Nanobody variants against a halobacterial ArsR family regulator

The nanobody covers a patch of helices, short strands and connecting loops on its target, an ArsR family transcriptional regulator from Halobacteria. Nothing here is measured in a lab: the structures are predicted, and each effect is judged from the computed interface.

The target sequence, possibly one domain of the protein: MRKSADWMTIWDDRILEIMSAEGPTSPTPLSKHEYVDIGKSGVSKRLNRMKDHGLVQELGNGVYSITPAGESYLEGELDAKSIEEGSEAENGDENAHV

The starting nanobody: AVQLQASGGGFVQPGGSLRLSCAASGFTFDTFADGWFRQAPGKEREFVSYINLRKGSTYYADSVKGRFTISRDNSKNTVYLQMNSLRAEDTATYYCAKFPALDPSNPGSAKLYWGQGTQVTVSS

Substitutions are always in the binder. Each variant is built on the best design so far and compared with it, and its substitutions are dropped unless stated otherwise.

The first substitution, p.Pro107Lys, replaces a CDR3 proline that rests on target Ile83. It is predicted to be tolerated. The lysine finds no steady partner, the binder shifts, and its Phe32 leaves target Thr67, which suggests that the Ile83 contact is dispensable.

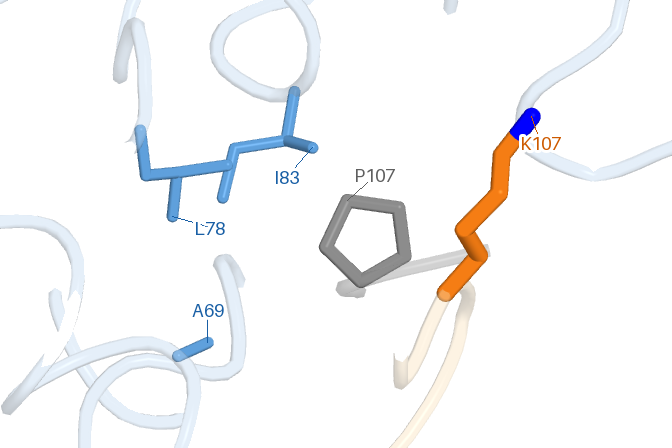
Close-up of p.Pro107Lys, with the old side chain gray, the new one orange and target Ala69, Leu78 and Ile83 blue. The close-ups each come from a single predicted structure, whose polar contacts are dashed; the text goes by what most predictions agree on, which may be fewer bonds.

Also in CDR3, p.Leu102Glu puts an acid in place of a leucine lying against target Ala69. This is expected neither to help nor to hurt. The glutamate only grazes target Pro68, and in the shifted pose binder Phe47 gains a backbone hydrogen bond to target Asn61, perhaps offsetting the lost packing.

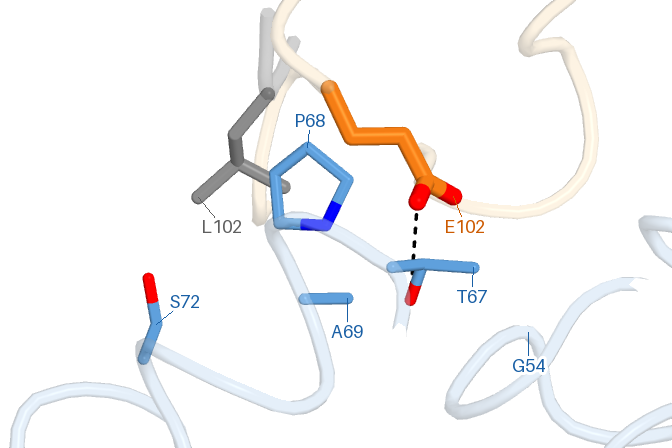
p.Leu102Glu beside target Thr67, Pro68 and Ala69.

One variant combines p.Arg54Tyr in CDR2 with p.Phe99Leu and p.Gly108Ser in CDR3. The arginine forms a salt bridge with target Glu75, the phenylalanine covers target Gln57 and Leu59, and the glycine skims target His53 and Gly54. Together they are predicted to diminish binding. No reliable pose emerges, so the cause cannot be assigned.

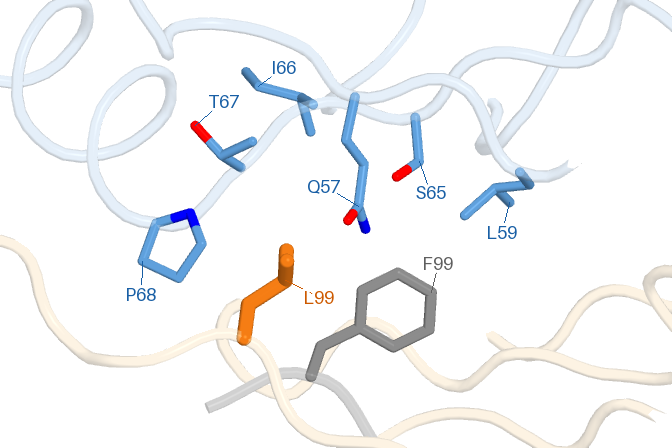
p.Phe99Leu with target Gln57, Leu59 and Ser65 to Pro68.

The pair p.Arg54Tyr and p.Gly108Ser alters the same salt bridge and glycine while retaining binder Phe99. It too is expected to hurt, so the loss does not require p.Phe99Leu. The pose is uncertain, and either the missing charge or a less flexible CDR3 could be responsible.

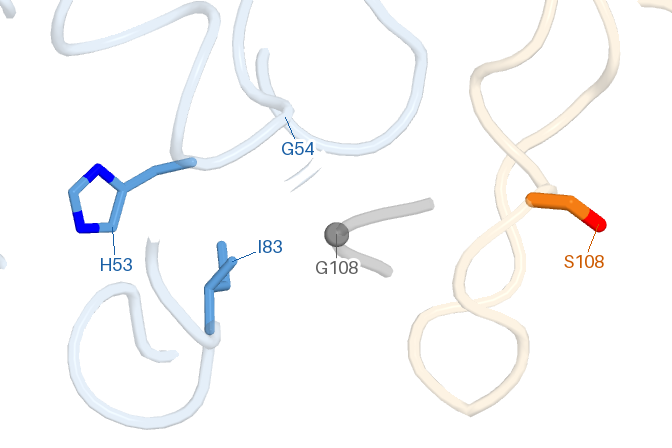
p.Gly108Ser, laid onto the earlier pose, near target His53, Gly54 and Ile83.

In CDR2, p.Tyr50Asp replaces a ring seated on target Pro24 and Ser65. The change is predicted to be damaging. The binder cannot be placed with confidence, but a short, charged side chain is probably a poor substitute for an aromatic face against proline.

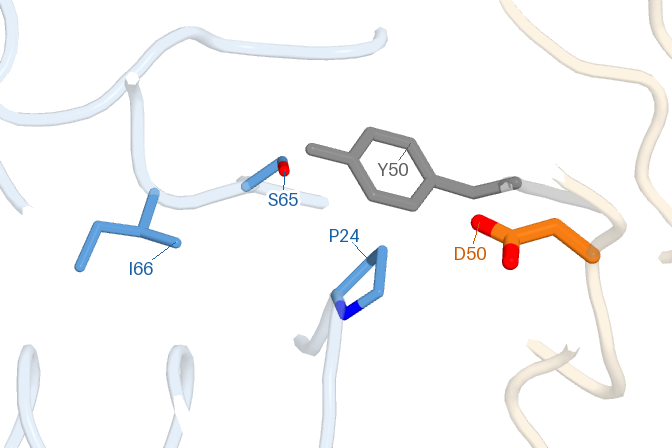
p.Tyr50Asp beside target Pro24, Ser65 and Ile66.

Next, p.Tyr59Met and p.Leu102Ile change a CDR2 tyrosine lying along target Glu22, Gly23 and Pro24, and the leucine on target Ala69. The prediction is diminished binding. Loss of the flat ring may matter, although with two substitutions and no dependable pose this remains a guess.

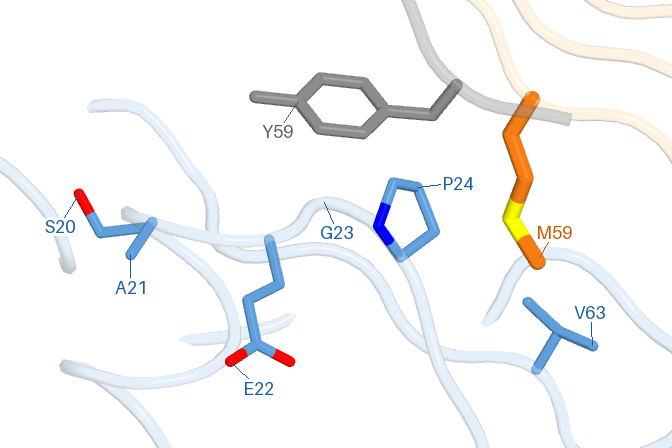
p.Tyr59Met with target Ser20 to Pro24 and Val63.

Another variant joins p.Tyr59Val, at that same tyrosine, to p.Pro100Ile and p.Gly108Thr in CDR3. The proline has no steady contact, and the glycine lightly touches target His53 and Gly54. The set is predicted to boost binding and becomes the best design so far. The valine keeps target Gly23 and Pro24, the isoleucine has no steady partner, and the threonine brushes target Ala69, Leu78 and Ile83. As the pose shifts, binder Phe99 leaves target Leu59 and joins binder Pro107 and Ala110 around target Pro68. This reseating of CDR3 may explain the gain, but no single substitution can be credited.

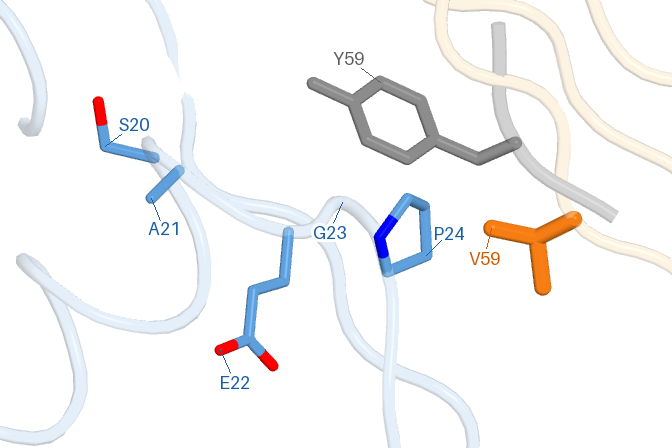
p.Tyr59Val along target Ser20 to Pro24.

On this background, p.Lys55Leu and p.Pro107Leu replace a CDR2 lysine that hydrogen-bonds to the side chain and backbone of target Ser20, and the proline now against target Pro68, Ala69 and Ser72. They are expected to hurt. Binder Leu55 touches Ser20 without bonding, and Leu107 loses target Ser72. These losses apparently outweigh a new hydrogen bond from binder Asn52 to target Glu71.

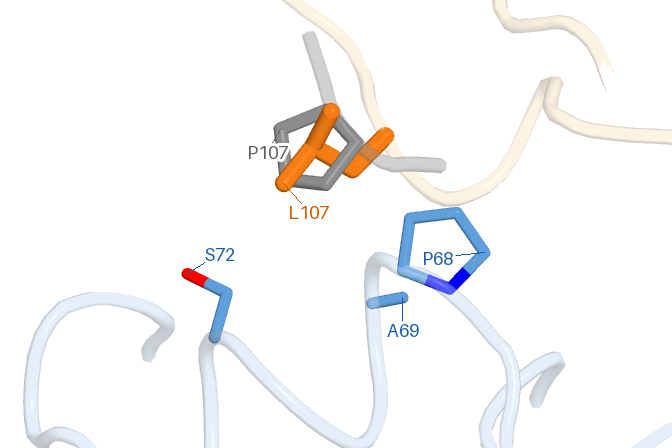
p.Pro107Leu beside target Pro68, Ala69 and Ser72.

The trio p.Lys55Arg, p.Val59Tyr and p.Phe99Leu changes the lysine on target Ser20, the valine on target Gly23 and Pro24, and the phenylalanine on target Gln57, Thr67 and Pro68. Predicted binding stays about level. The arginine keeps only the bond to the Ser20 backbone, and the leucine makes faint contacts, while the tyrosine reaches target Glu22 and bonds to the Gly23 backbone. Gains and losses may cancel.

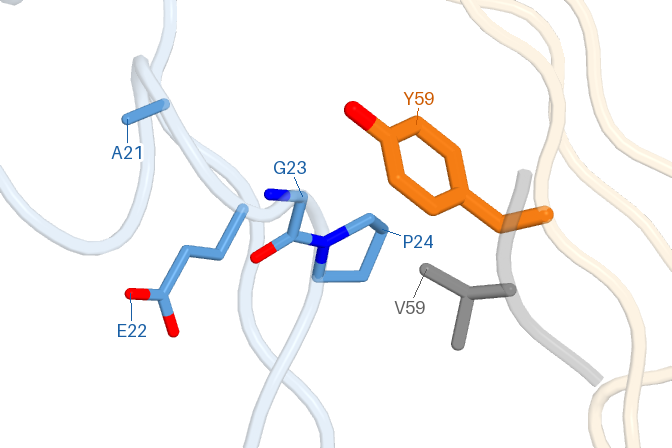
p.Val59Tyr along target Ala21 to Pro24.

With p.Tyr50Ile and p.Lys55Ala, two CDR2 residues change. The tyrosine covers target Pro24, Leu59 and Ser65 and hydrogen-bonds to that serine, while the lysine bonds to target Ser20. The pair is predicted to be damaging. No trustworthy pose results, but neither new side chain can form hydrogen bonds, a plausible cause.

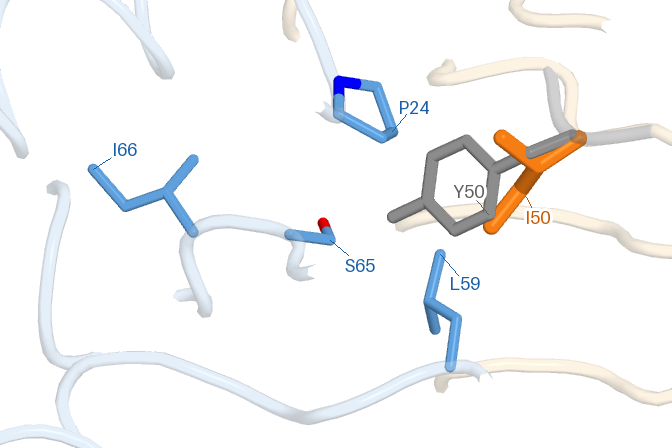
p.Tyr50Ile, laid onto the earlier pose, with target Pro24, Leu59 and Ser65.

The substitutions p.Phe32Tyr and p.Thr108Asn alter a CDR1 ring on target Thr67, Pro68 and Glu71, and the threonine that brushes target Ala69, Leu78 and Ile83. This variant is predicted to diminish binding. Its placement is unresolved, so contacts offer no explanation, though both changes add polarity near partly nonpolar surface.

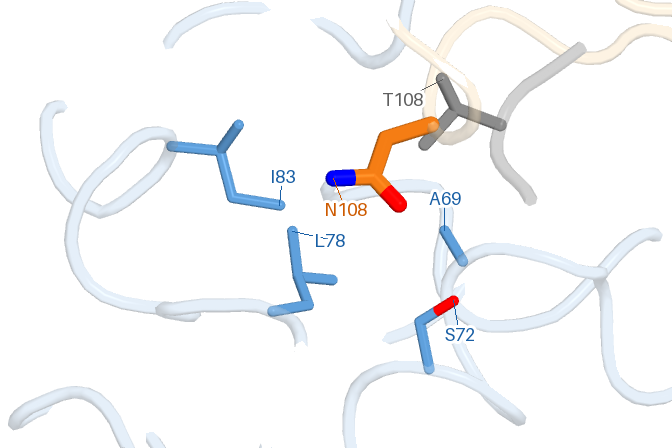
p.Thr108Asn near target Ala69, Ser72, Leu78 and Ile83.

Another combination is p.Tyr50Phe, p.Pro107Leu and p.Leu112Gln. It involves the tyrosine bonded to target Ser65, the proline on target Pro68, Ala69 and Ser72, and a CDR3 leucine grazing target Gln57 and Leu59. It is expected to hurt badly. The pose is unreliable, but a lost hydroxyl, a looser loop and a less hydrophobic edge might add up.

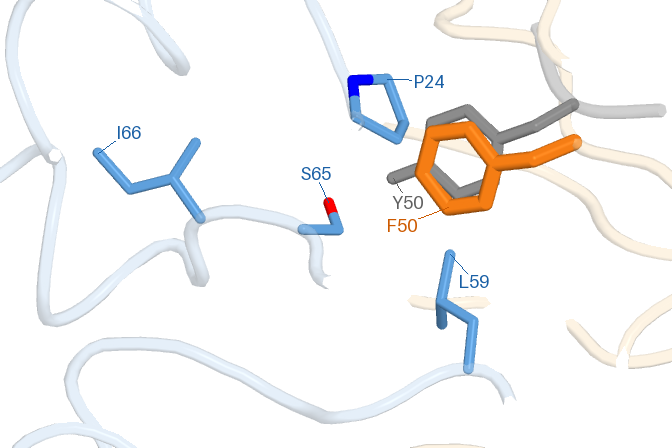
p.Tyr50Phe with target Pro24, Leu59, Ser65 and Ile66.

In the variant with p.Arg54Lys and p.Phe99His, the outgoing arginine only just reaches target Glu71, and the phenylalanine lies on target Gln57, Thr67 and Pro68. The two are predicted to be tolerated together. The new lysine has no steady contact, the histidine keeps Gln57, and binder Lys55 loses its bond to the target Ser20 backbone. Neither substituted position seems demanding in this pose.

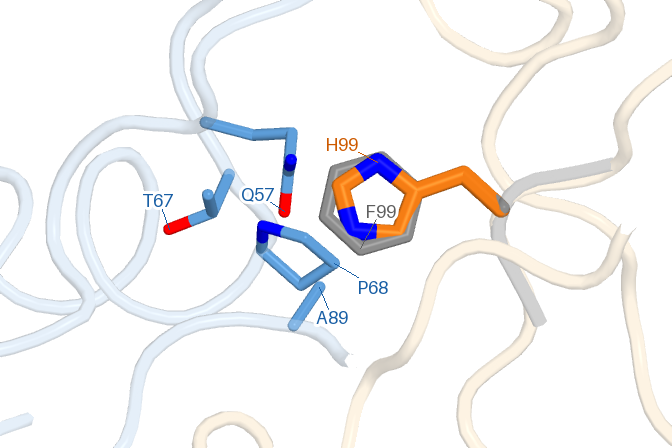
p.Phe99His, with the old binder laid onto the new pose, near target Gln57, Thr67 and Pro68.

Alone, p.Ala101Leu enlarges a CDR3 residue that has no steady target contact. It is predicted to be advantageous and is carried forward. The leucine reaches target Pro68, probably burying more of that nonpolar ring. Elsewhere, binder Trp114 meets target His97, and binder Tyr50 loses its hydrogen bond to target Ser65.

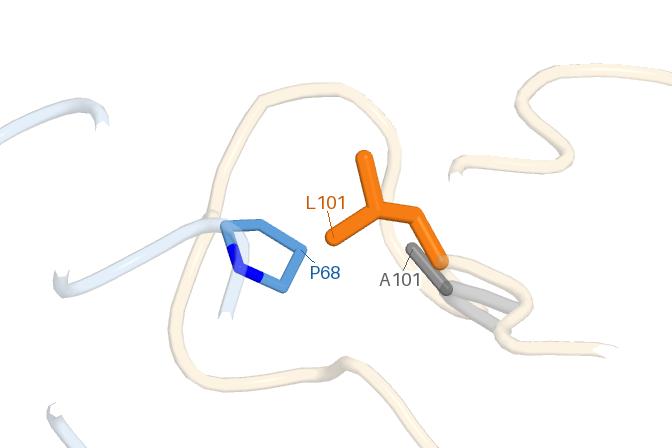
p.Ala101Leu beside target Pro68, with the old binder laid onto the new pose.

Now p.Val59Tyr and p.Phe99Leu come as a pair, replacing the valine on target Gly23 and Pro24 and the phenylalanine on target Gln57, Thr67 and Ala89. They are expected to help, and both enter the best design so far. The tyrosine spans target Glu22 to Pro24 and bonds to the target Ser20 backbone, while the leucine lightly touches target Gln57 and Ile66 to Pro68. Binder Tyr50 regains its bond to Ser65, and Trp114 leaves His97. The tyrosine's contacts offer a likely reason, though its effect is not isolated. The earlier neutral result for this pair may reflect the accompanying p.Lys55Arg or the absence of binder Leu101.

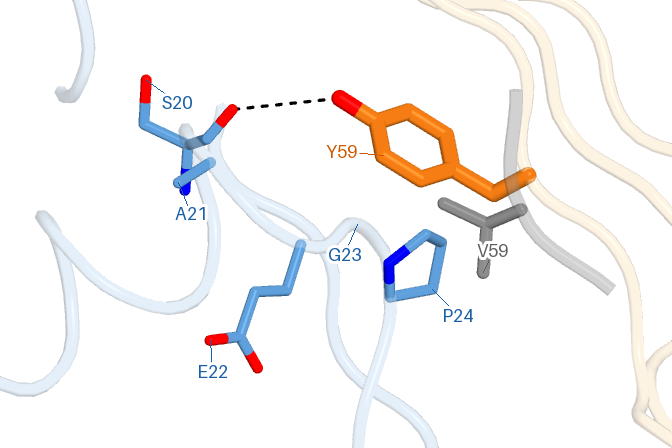
p.Val59Tyr along target Ser20 to Pro24.

The substitutions p.Tyr50Phe and p.Tyr59Gln replace the tyrosines bonded to target Ser65 and the target Ser20 backbone, respectively. The predicted effect is damaging. The phenylalanine preserves the packing without the bond, and the glutamine holds only target Pro24. Either loss could be the cause, and a new contact from binder Phe32 to target Ile66 does not appear to compensate.

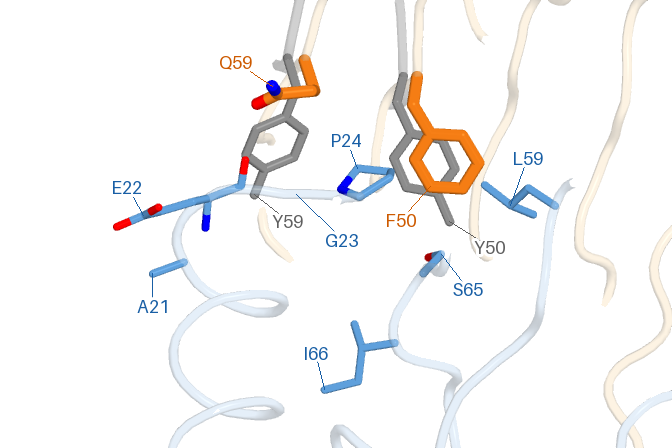
p.Tyr50Phe and p.Tyr59Gln with target Ala21 to Pro24, Leu59 and Ser65.

By itself, p.Tyr59Leu exchanges the ring that spans target Glu22 to Pro24 and bonds to the target Ser20 backbone. It is predicted to diminish binding sharply. The leucine retains only Pro24, and binder Tyr50 loses its bond to target Ser65. Leucine probably fits this turn poorly, since even valine, which also lacks a hydroxyl, keeps contact with target Gly23.

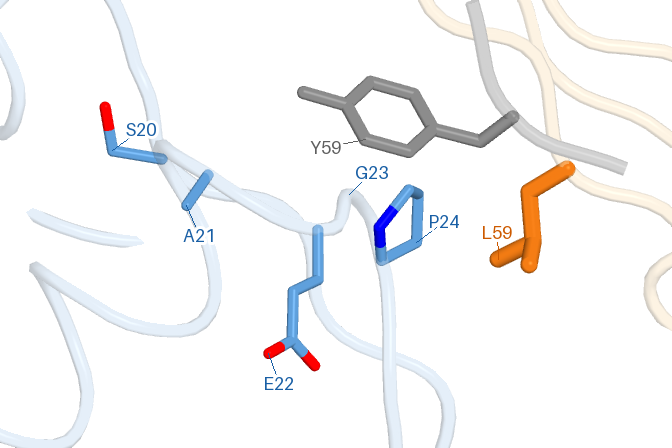
p.Tyr59Leu along target Ser20 to Pro24.

The best design overall carries p.Phe99Leu, p.Pro100Ile, p.Ala101Leu and p.Gly108Thr, with binder Tyr59 restored. It is predicted to bind far better than the start, and its interface is modelled with moderate confidence.

Its sequence: AVQLQASGGGFVQPGGSLRLSCAASGFTFDTFADGWFRQAPGKEREFVSYINLRKGSTYYADSVKGRFTISRDNSKNTVYLQMNSLRAEDTATYYCAKLILLDPSNPTSAKLYWGQGTQVTVSS

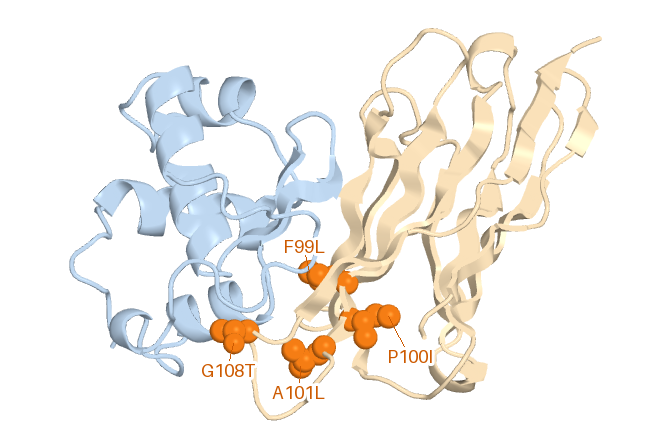
The whole complex, with the target pale blue, the binder pale orange and side chains that differ from the start as orange spheres.

The predictions favor tyrosines at binder positions 50 and 59, whose rings meet target Pro24 while they hydrogen-bond to target Ser65 and the Ser20 backbone. They also favor nonpolar cover for target Pro68, supplied by binder Phe32, Leu101, Pro107 and Ala110. Of these, only Leu101 shows a benefit in isolation.

A long, basic hydrogen-bond donor appears to suit binder position 55, opposite target Ser20. Binder Arg54 pairs with target Glu75 in the best design, although lysine is tolerated in one variant, and position 99 accepts several side chains. The predictions argue most directly against aspartate at binder position 50 and leucine at 59. From combined substitutions, they also suggest avoiding nonpolar residues at 55 and the loss of the hydroxyl at 50.